# Designing a minibinder for a CBS domain protein

This site on a CBS domain protein from Alphaproteobacteria poses a problem of mixed chemistry. Its helices and loops set aliphatic and aromatic side chains beside charged ones, so a binder has to cover greasy surface without stranding charges away from water.

Target sequence: MSDTIARVRDYMVTDLVTLSPETEIIRAITTLLDAGVSGACVLDDEGNLVGVLSKRDGLKAALSAAYYKEWGGTVADLMSTELEVFDANLDLVSAAERFVKSAFRRFPVVEEGRLLGQVSRTDVLRALSLQWR

Starting binder sequence: SNDDQFTLEDLQALWEAIKFLAREMAREGELQNPRALEGLKMLMQILAKMIANASKRLRKKAQKLVEEIENASPEDVDEIIAKLEELIIEFAQ

Here is the predicted structure of the unmutated complex.
Amino acid sequence: MSDTIARVRDYMVTDLVTLSPETEIIRAITTLLDAGVSGACVLDDEGNLVGVLSKRDGLKAALSAAYYKEWGGTVADLMSTELEVFDANLDLVSAAERFVKSAFRRFPVVEEGRLLGQVSRTDVLRALSLQWR
Amino acid sequence: SNDDQFTLEDLQALWEAIKFLAREMAREGELQNPRALEGLKMLMQILAKMIANASKRLRKKAQKLVEEIENASPEDVDEIIAKLEELIIEFAQ
């Protein structure tokens, strides 16, 4: 039972809201609000993870655009490109250690640059609970 | 720690930006420009949606305002600004 360690791919969330780099920032914020999410991964046309955007970072940019009347900013202009991700084969214990050392509440899960899913701190805690039963 | 939740400060900053933009656009005749009006309406909808997400008490009122904003013409902007102000005052209580 406890000899088999779950991997991130085994418990990740796969039904994700994602964004395109070309989307206008104001529209992207609306998408995030409508979906009830705090942020989303940004994928290029080939499905590669190229960034992440939080609605708060998007809002800061939209406020700047409004004050300077510089409409037309895109997700690509503002997204974070210094990404911390999980490999899909990362084991549960290693994932838990990453969350202990990090302030991030969630990590994208990738394989060969492609987004497969996302894992939150809560997902890891749930998986740990099941592993030890 | 990176917290992605909107704060009251974020909401107030957006509100000030909306009032500034609406005033400037009215003065310059830009409310008649469909792209400019669409941009203003999207900011107003974001504000209403922030309140709808943050307050169960105000959710229905905020969601109704989102629909009114979507259908708004340039002539409706002053009325919508007044409704947003009322919603913000109620939210702060």
């Amino acid at each position: 039972m406890s000899d088999t360690i779950a991997r991130v791919r085994d418990y990740m969330v796969t039904d994700l809201v994602t964004l395109s780099p070309e989307t206008e920032i104001i529209r992207a914020i609306t998408t995030l609000l409508d979906a009830g999410v705090s942020g989303a991964c940004v994928l290029d046309d080939e499905g590669n993870l190229v960034g992440v955007l939080s609605k708060r970072d998007g809002l800061k940019a939209a406020l700047s655009a409004a004050y300077y009347k510089e409409w037309g900013g895109t997700v690509a202009d503002l997204m974070s490109t210094e990404l911390e991700v999980f490999d899909a084969n990362l084991d549960l214990v290693s994932a838990a250690e990453r969350f202990v050392k990090s302030a991030f509440r969630r990590f994208p899960v990738v394989e060969e640059g492609r987004l497969l899913g996302q894992v939150s701190r809560t997902d890891v805690l749930r998986a740990l609970s099941l592993q030890w039963r | 720690s990176n917290d992605d939740q909107f704060t009251l400060e974020d909401l107030q900053a957006l509100w000030e930006a909306i009032k500034f933009l609406a005033r400037e656009m009215a003065r310059e005749g830009e409310l008649q420009n469909p792209r400019a009006l669409e941009g203003l309406k999207m900011l107003m909808q974001i504000l209403a949606k922030m309140i709808a997400n943050a307050s169960k008490r105000l959710r229905k009122k905020a969601q109704k305002l989102v629909e009114e904003i979507e259908n708004a013409s340039p002539e409706d902007v002053d009325e919508i600004i007044a409704k947003l102000e009322e919603l913000i005052i109620e939210f702060a209580q």

All structures, and the direction of every shift in binding, come from computation and have not been checked by measurement. Each candidate makes one change to the baseline, the best design so far.

## 1. p.Lys49Gln

In binder helix 2, p.Lys49Gln is expected to reduce affinity. It trades a positive charge for a neutral amide, but neither this candidate nor the starting design is placed reliably on the target, so contacts cannot explain the result. The baseline stays.

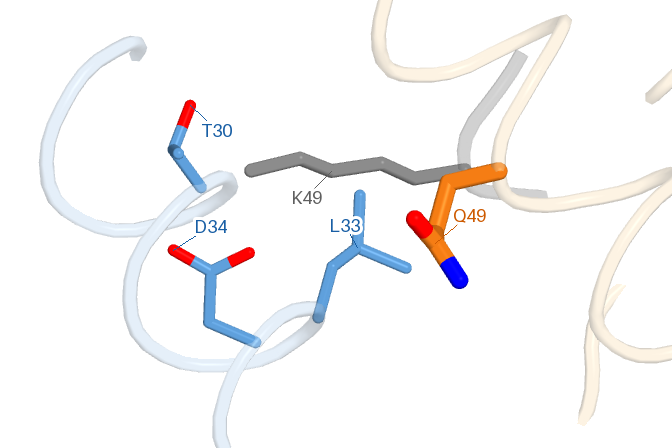
Binder change p.Lys49Gln, with the old side chain gray, the new one orange, and target Thr30, Leu33 and Asp34 blue. In every panel, a dashed line is a polar contact in that particular model; some don't hold up in repeat predictions, and the text doesn't count them.

## 2. p.Lys49Asn

At the same position, p.Lys49Asn is disfavored by the calculation. The binding geometry remains uncertain. Both amides give up lysine's charge and some of its reach, and either loss might matter. Binder Lys49 is kept.

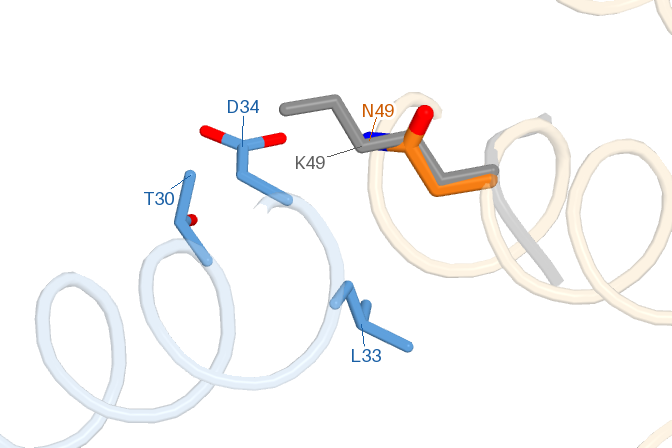
Binder change p.Lys49Asn with target Thr30, Leu33 and Asp34.

## 3. p.Leu21Phe

With p.Leu21Phe in helix 1, the design is less likely to bind, by the model. A larger aromatic ring replaces a branched aliphatic group, but there is no dependable complex to show why this hurts. The starting design remains the baseline.

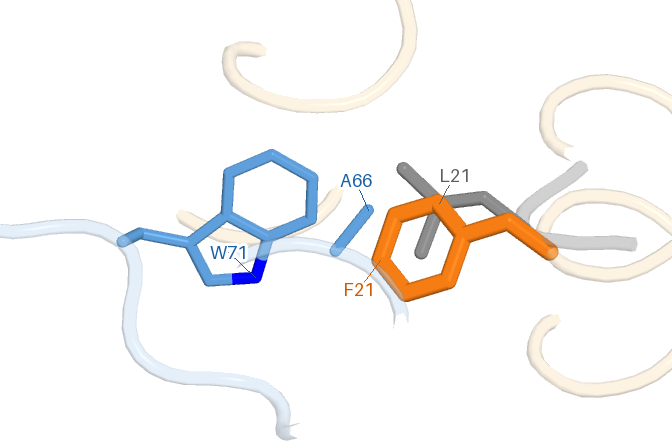
Binder change p.Leu21Phe with target Ala66 and Trp71.

## 4. p.Gln5Asn

In the binder's N-terminal loop, p.Gln5Asn is predicted to boost binding. The complex now has a credible arrangement, in which the shorter amide only grazes target Ser38, Lys55 and Arg56. Such light contact does not by itself explain the gain. This candidate becomes the baseline.

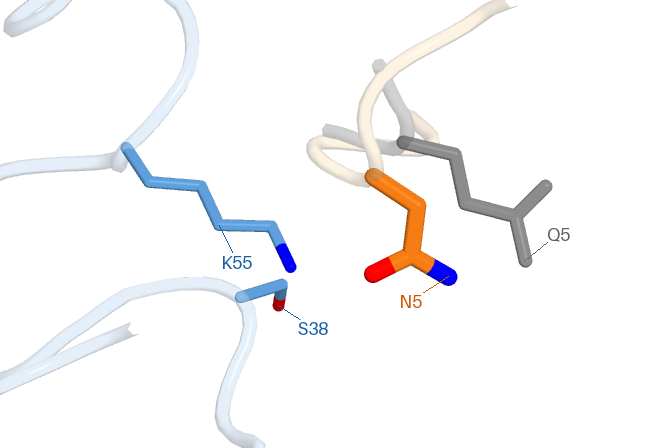
Binder change p.Gln5Asn with target Ser38 and Lys55.

## 5. p.Asp10Leu

The helix 1 change p.Asp10Leu is predicted to diminish binding. In the baseline, binder Asp10 lies against target Arg56 and forms a salt bridge with it. Leucine cannot pair with that charge, which may be why the binder loses its defined placement. Asp10 stays.

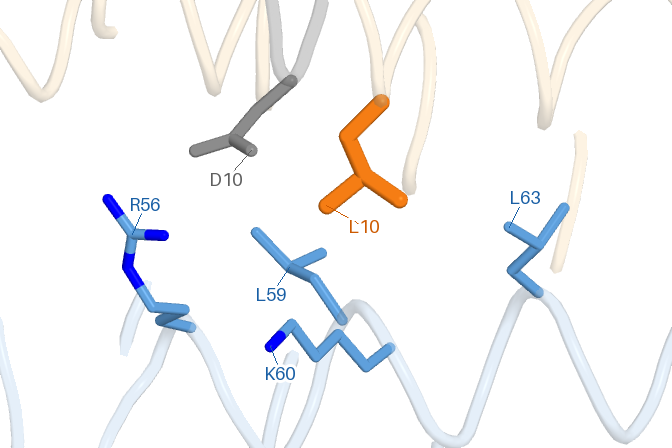
Binder change p.Asp10Leu with target Arg56, Leu59, Lys60 and Leu63.

## 6. p.Asn53Asp

Expected affinity is about the same with p.Asn53Asp, in helix 2. Binder Asn53 hydrogen-bonds to the backbone of target Leu33, whereas aspartate, lacking a side-chain donor, merely brushes that residue. New packing of binder Leu21 against target Ala66 may offset the loss. The baseline is unchanged.

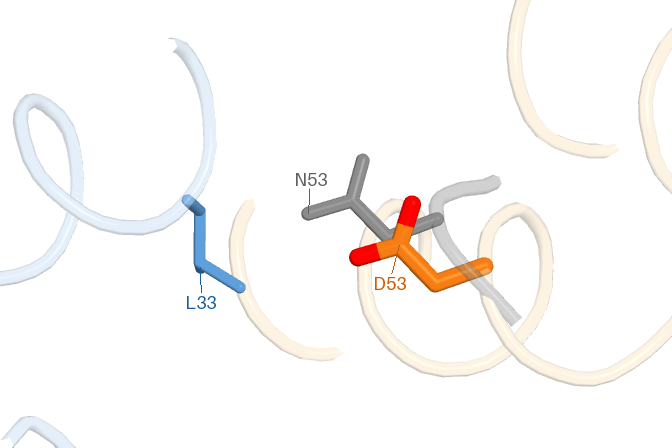
Binder change p.Asn53Asp with target Leu33.

## 7. p.Leu43Lys

Also in helix 2, p.Leu43Lys leaves predicted binding essentially level. Leucine rests against target Trp71, while the longer lysine reaches target Ala65 and Ala66 as well. Binder Leu14 gains contact with target Ala62, but binder Asp4 and Phe6 lose their packing on target Ser54 and Arg56, respectively. These shifts seem to cancel, and the change is not kept.

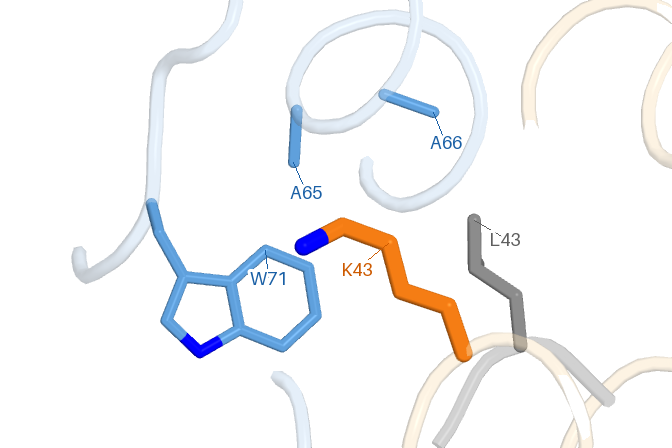
Binder change p.Leu43Lys with target Ala65, Ala66 and Trp71.

## 8. p.Asp10Ala

Back in helix 1, p.Asp10Ala is expected to reduce affinity sharply. A methyl group cannot reproduce the salt bridge to target Arg56, and no reliable complex emerges. Since a small side chain also fares badly, leucine's bulk is unlikely to explain the earlier result. The baseline holds.

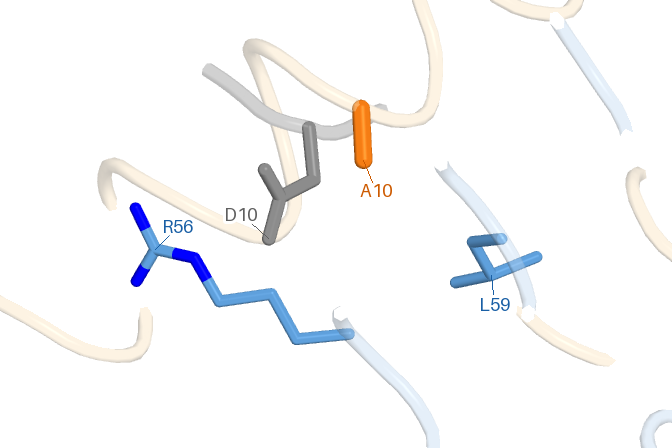
Binder change p.Asp10Ala with target Arg56 and Leu59.

## 9. p.Asp4Thr

The calculation disfavors p.Asp4Thr, in the N-terminal loop. Binder Asp4 sits against target Ser38 and Ser54, and with threonine the binder's position becomes uncertain. A carboxylate may suit this polar patch better than a neutral, branched side chain. Asp4 is retained.

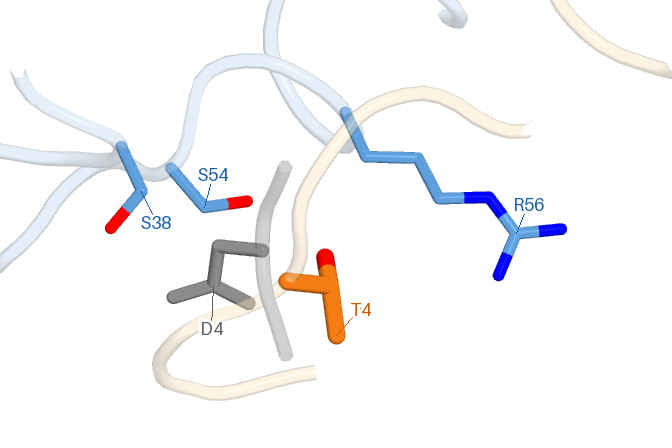
Binder change p.Asp4Thr with target Ser38, Ser54 and Arg56.

## 10. p.Asp10Thr

A candidate carrying p.Asp10Thr is far less likely to bind, by the model. The salt bridge to target Arg56 is no longer possible, and the docking is unresolved. Leucine, alanine and polar threonine all lack negative charge, the likeliest shared cause of their losses. The baseline keeps its aspartate.

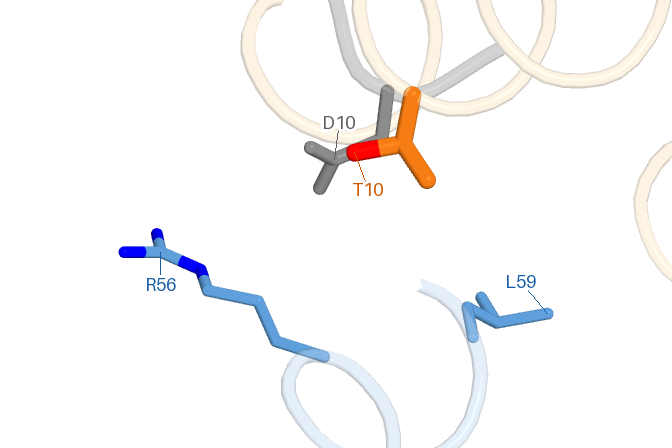
Binder change p.Asp10Thr with target Arg56 and Leu59.

## 11. p.Leu14Trp

One turn along helix 1, p.Leu14Trp is predicted to diminish binding. Binder Leu14 nestles against target Leu59 and Leu63, whereas the tryptophan candidate finds no convincing fit. The indole is plausibly too large for this spot, and leucine stays.

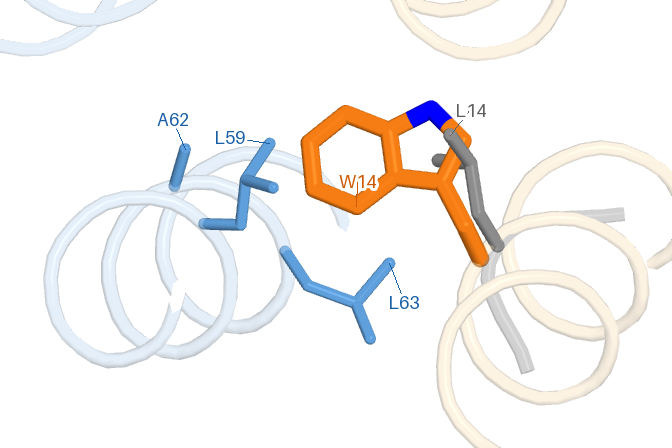
Binder change p.Leu14Trp with target Leu59, Ala62 and Leu63.

## 12. p.Phe20Leu

Further along that helix, p.Phe20Leu is expected to reduce affinity. Binder Phe20 leans on target Tyr67, and with leucine the complex is poorly defined. This suggests that a broad aromatic ring offers something hydrophobicity alone does not. The change is dropped.

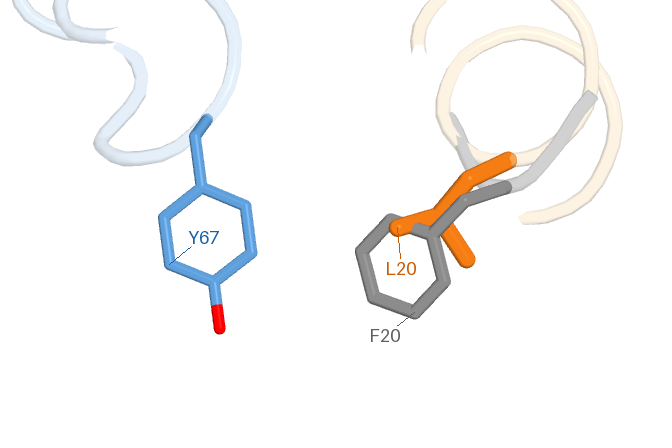
Binder change p.Phe20Leu with target Tyr67.

## 13. p.Asp3Pro

The loop change p.Asp3Pro is favored by the calculation. Binder Asp3 hardly reaches target Arg56, but proline packs against target Arg105. That arginine also gains a hydrogen bond with the backbone of binder Ser1 and contact with binder Asn2, which now hydrogen-bonds to target Ser38. Proline's restricted backbone may help arrange the loop for these interactions. The change joins p.Gln5Asn in the baseline.

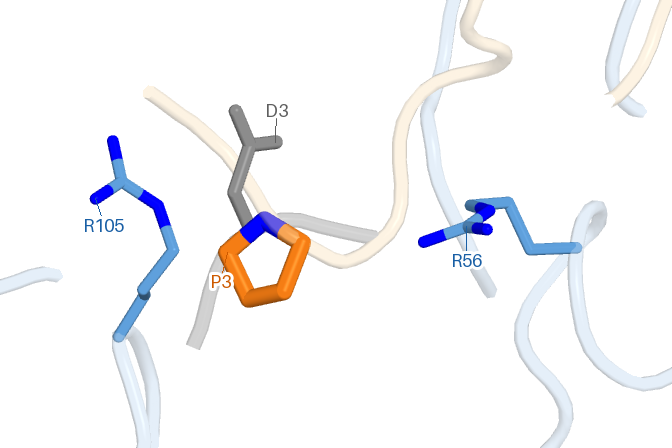
Binder change p.Asp3Pro with target Arg56 and Arg105.

## 14. p.Asn5Glu

With p.Asn5Glu in the same loop, the design is about as likely to bind, by the model. Where asparagine makes only glancing contact, glutamate settles against target Ser38 and forms a salt bridge with target Lys55. However, binder Pro3 loses its packing on target Arg105, perhaps cancelling the benefit. The baseline keeps Asn5.

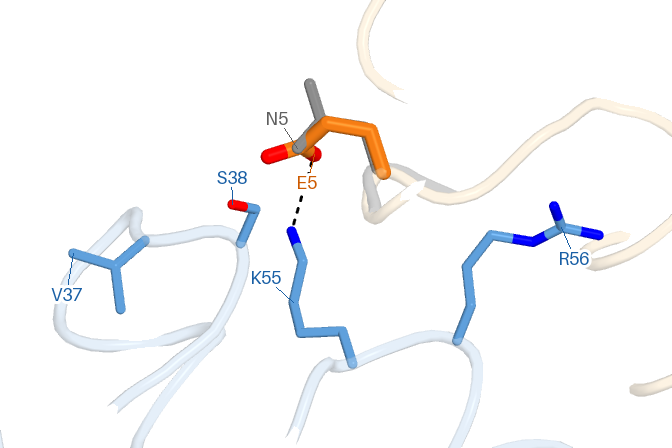
Binder change p.Asn5Glu with target Val37, Ser38, Lys55 and Arg56.

## 15. p.Gly39Arg

In helix 2, p.Gly39Arg is expected to enhance affinity greatly. Glycine scarcely meets target Trp71, whereas arginine lies against it. A long cationic side chain suits an electron-rich indole, and replacing glycine may also steady the helix.

Elsewhere, binder Asp10 shifts its packing from target Arg56 to Leu59 while keeping the salt bridge. Target Arg105 loses its hydrogen bond with binder Ser1 and its packing with binder Pro3, costs that are apparently outweighed. The change is carried forward.

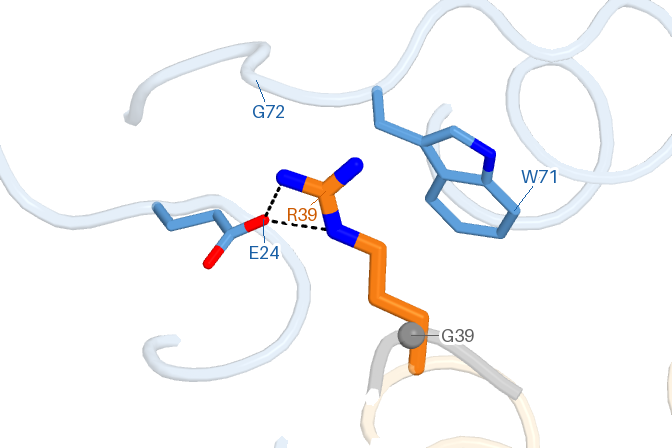
Binder change p.Gly39Arg with target Glu24, Trp71 and Gly72.

## 16. p.Leu21Arg

In helix 1, p.Leu21Arg is predicted to boost binding. Leucine contacts target Trp71. Arginine instead hydrogen-bonds to the backbone of target Ala66 and Tyr67 and packs against target Ala66 and Lys69. Neither a leucine nor a phenylalanine side chain can make those bonds, which may outweigh the nearby like charge of Lys69.

Binder Pro3 regains its packing on target Arg105, and binder Leu14 and Leu43 both meet target Ala62. Meanwhile, target Arg56 loses a hydrogen bond with the Pro3 backbone and its packing with binder Phe6, and binder Asp4 no longer rests on target Ser54. This candidate becomes the baseline.

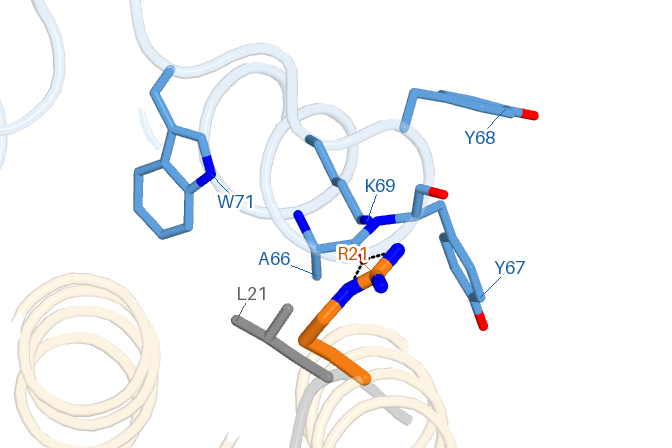
Binder change p.Leu21Arg with target Ala66, Tyr67, Tyr68, Lys69 and Trp71.

## The resulting design

The best design overall is candidate 16, which carries p.Asp3Pro, p.Gln5Asn, p.Leu21Arg and p.Gly39Arg. It is predicted to bind far better than the starting design, and its interface is modelled with confidence.

Final binder sequence: SNPDNFTLEDLQALWEAIKFRAREMAREGELQNPRALERLKMLMQILAKMIANASKRLRKKAQKLVEEIENASPEDVDEIIAKLEELIIEFAQ

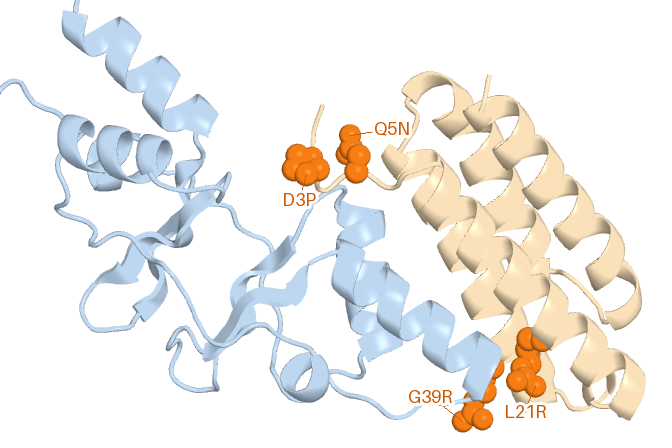
The whole final complex, with the target pale blue, the binder pale orange, and side chains that differ from the start as orange spheres.

## What this target wants from a binder

The predictions favor a hydrophobic center with specific polar contacts around it. On binder helix 1, they favor aspartate at position 10 to pair with target Arg56, a leucine-sized group at 14 against target Leu59, Ala62 and Leu63, and an aromatic ring at 20 against target Tyr67. Arginine is preferred at 21, where it reaches the target backbone.

On binder helix 2, arginine at 39, against target Trp71, brings the largest predicted gain. Binder Met42, Leu43, Ile46 and Met50 cover nonpolar surface that includes target Ile26, Ile29, Leu33 and Ala62, although position 43 tolerates lysine. Binder Lys49 pairs with target Asp34 in the final complex, which may explain why neutral amides are disfavored there.

In the binder's loop, the calculation prefers proline at 3, beside target Arg105, aspartate at 4, beside target Ser38, and asparagine or glutamate at 5.

Above all, the predictions argue against removing the charge at binder position 10. They also disfavor threonine at 4, bulky aromatics at 14 or 21, and leucine at 20. An added contact may bring no predicted benefit when others are lost, so each change is best judged across the whole interface.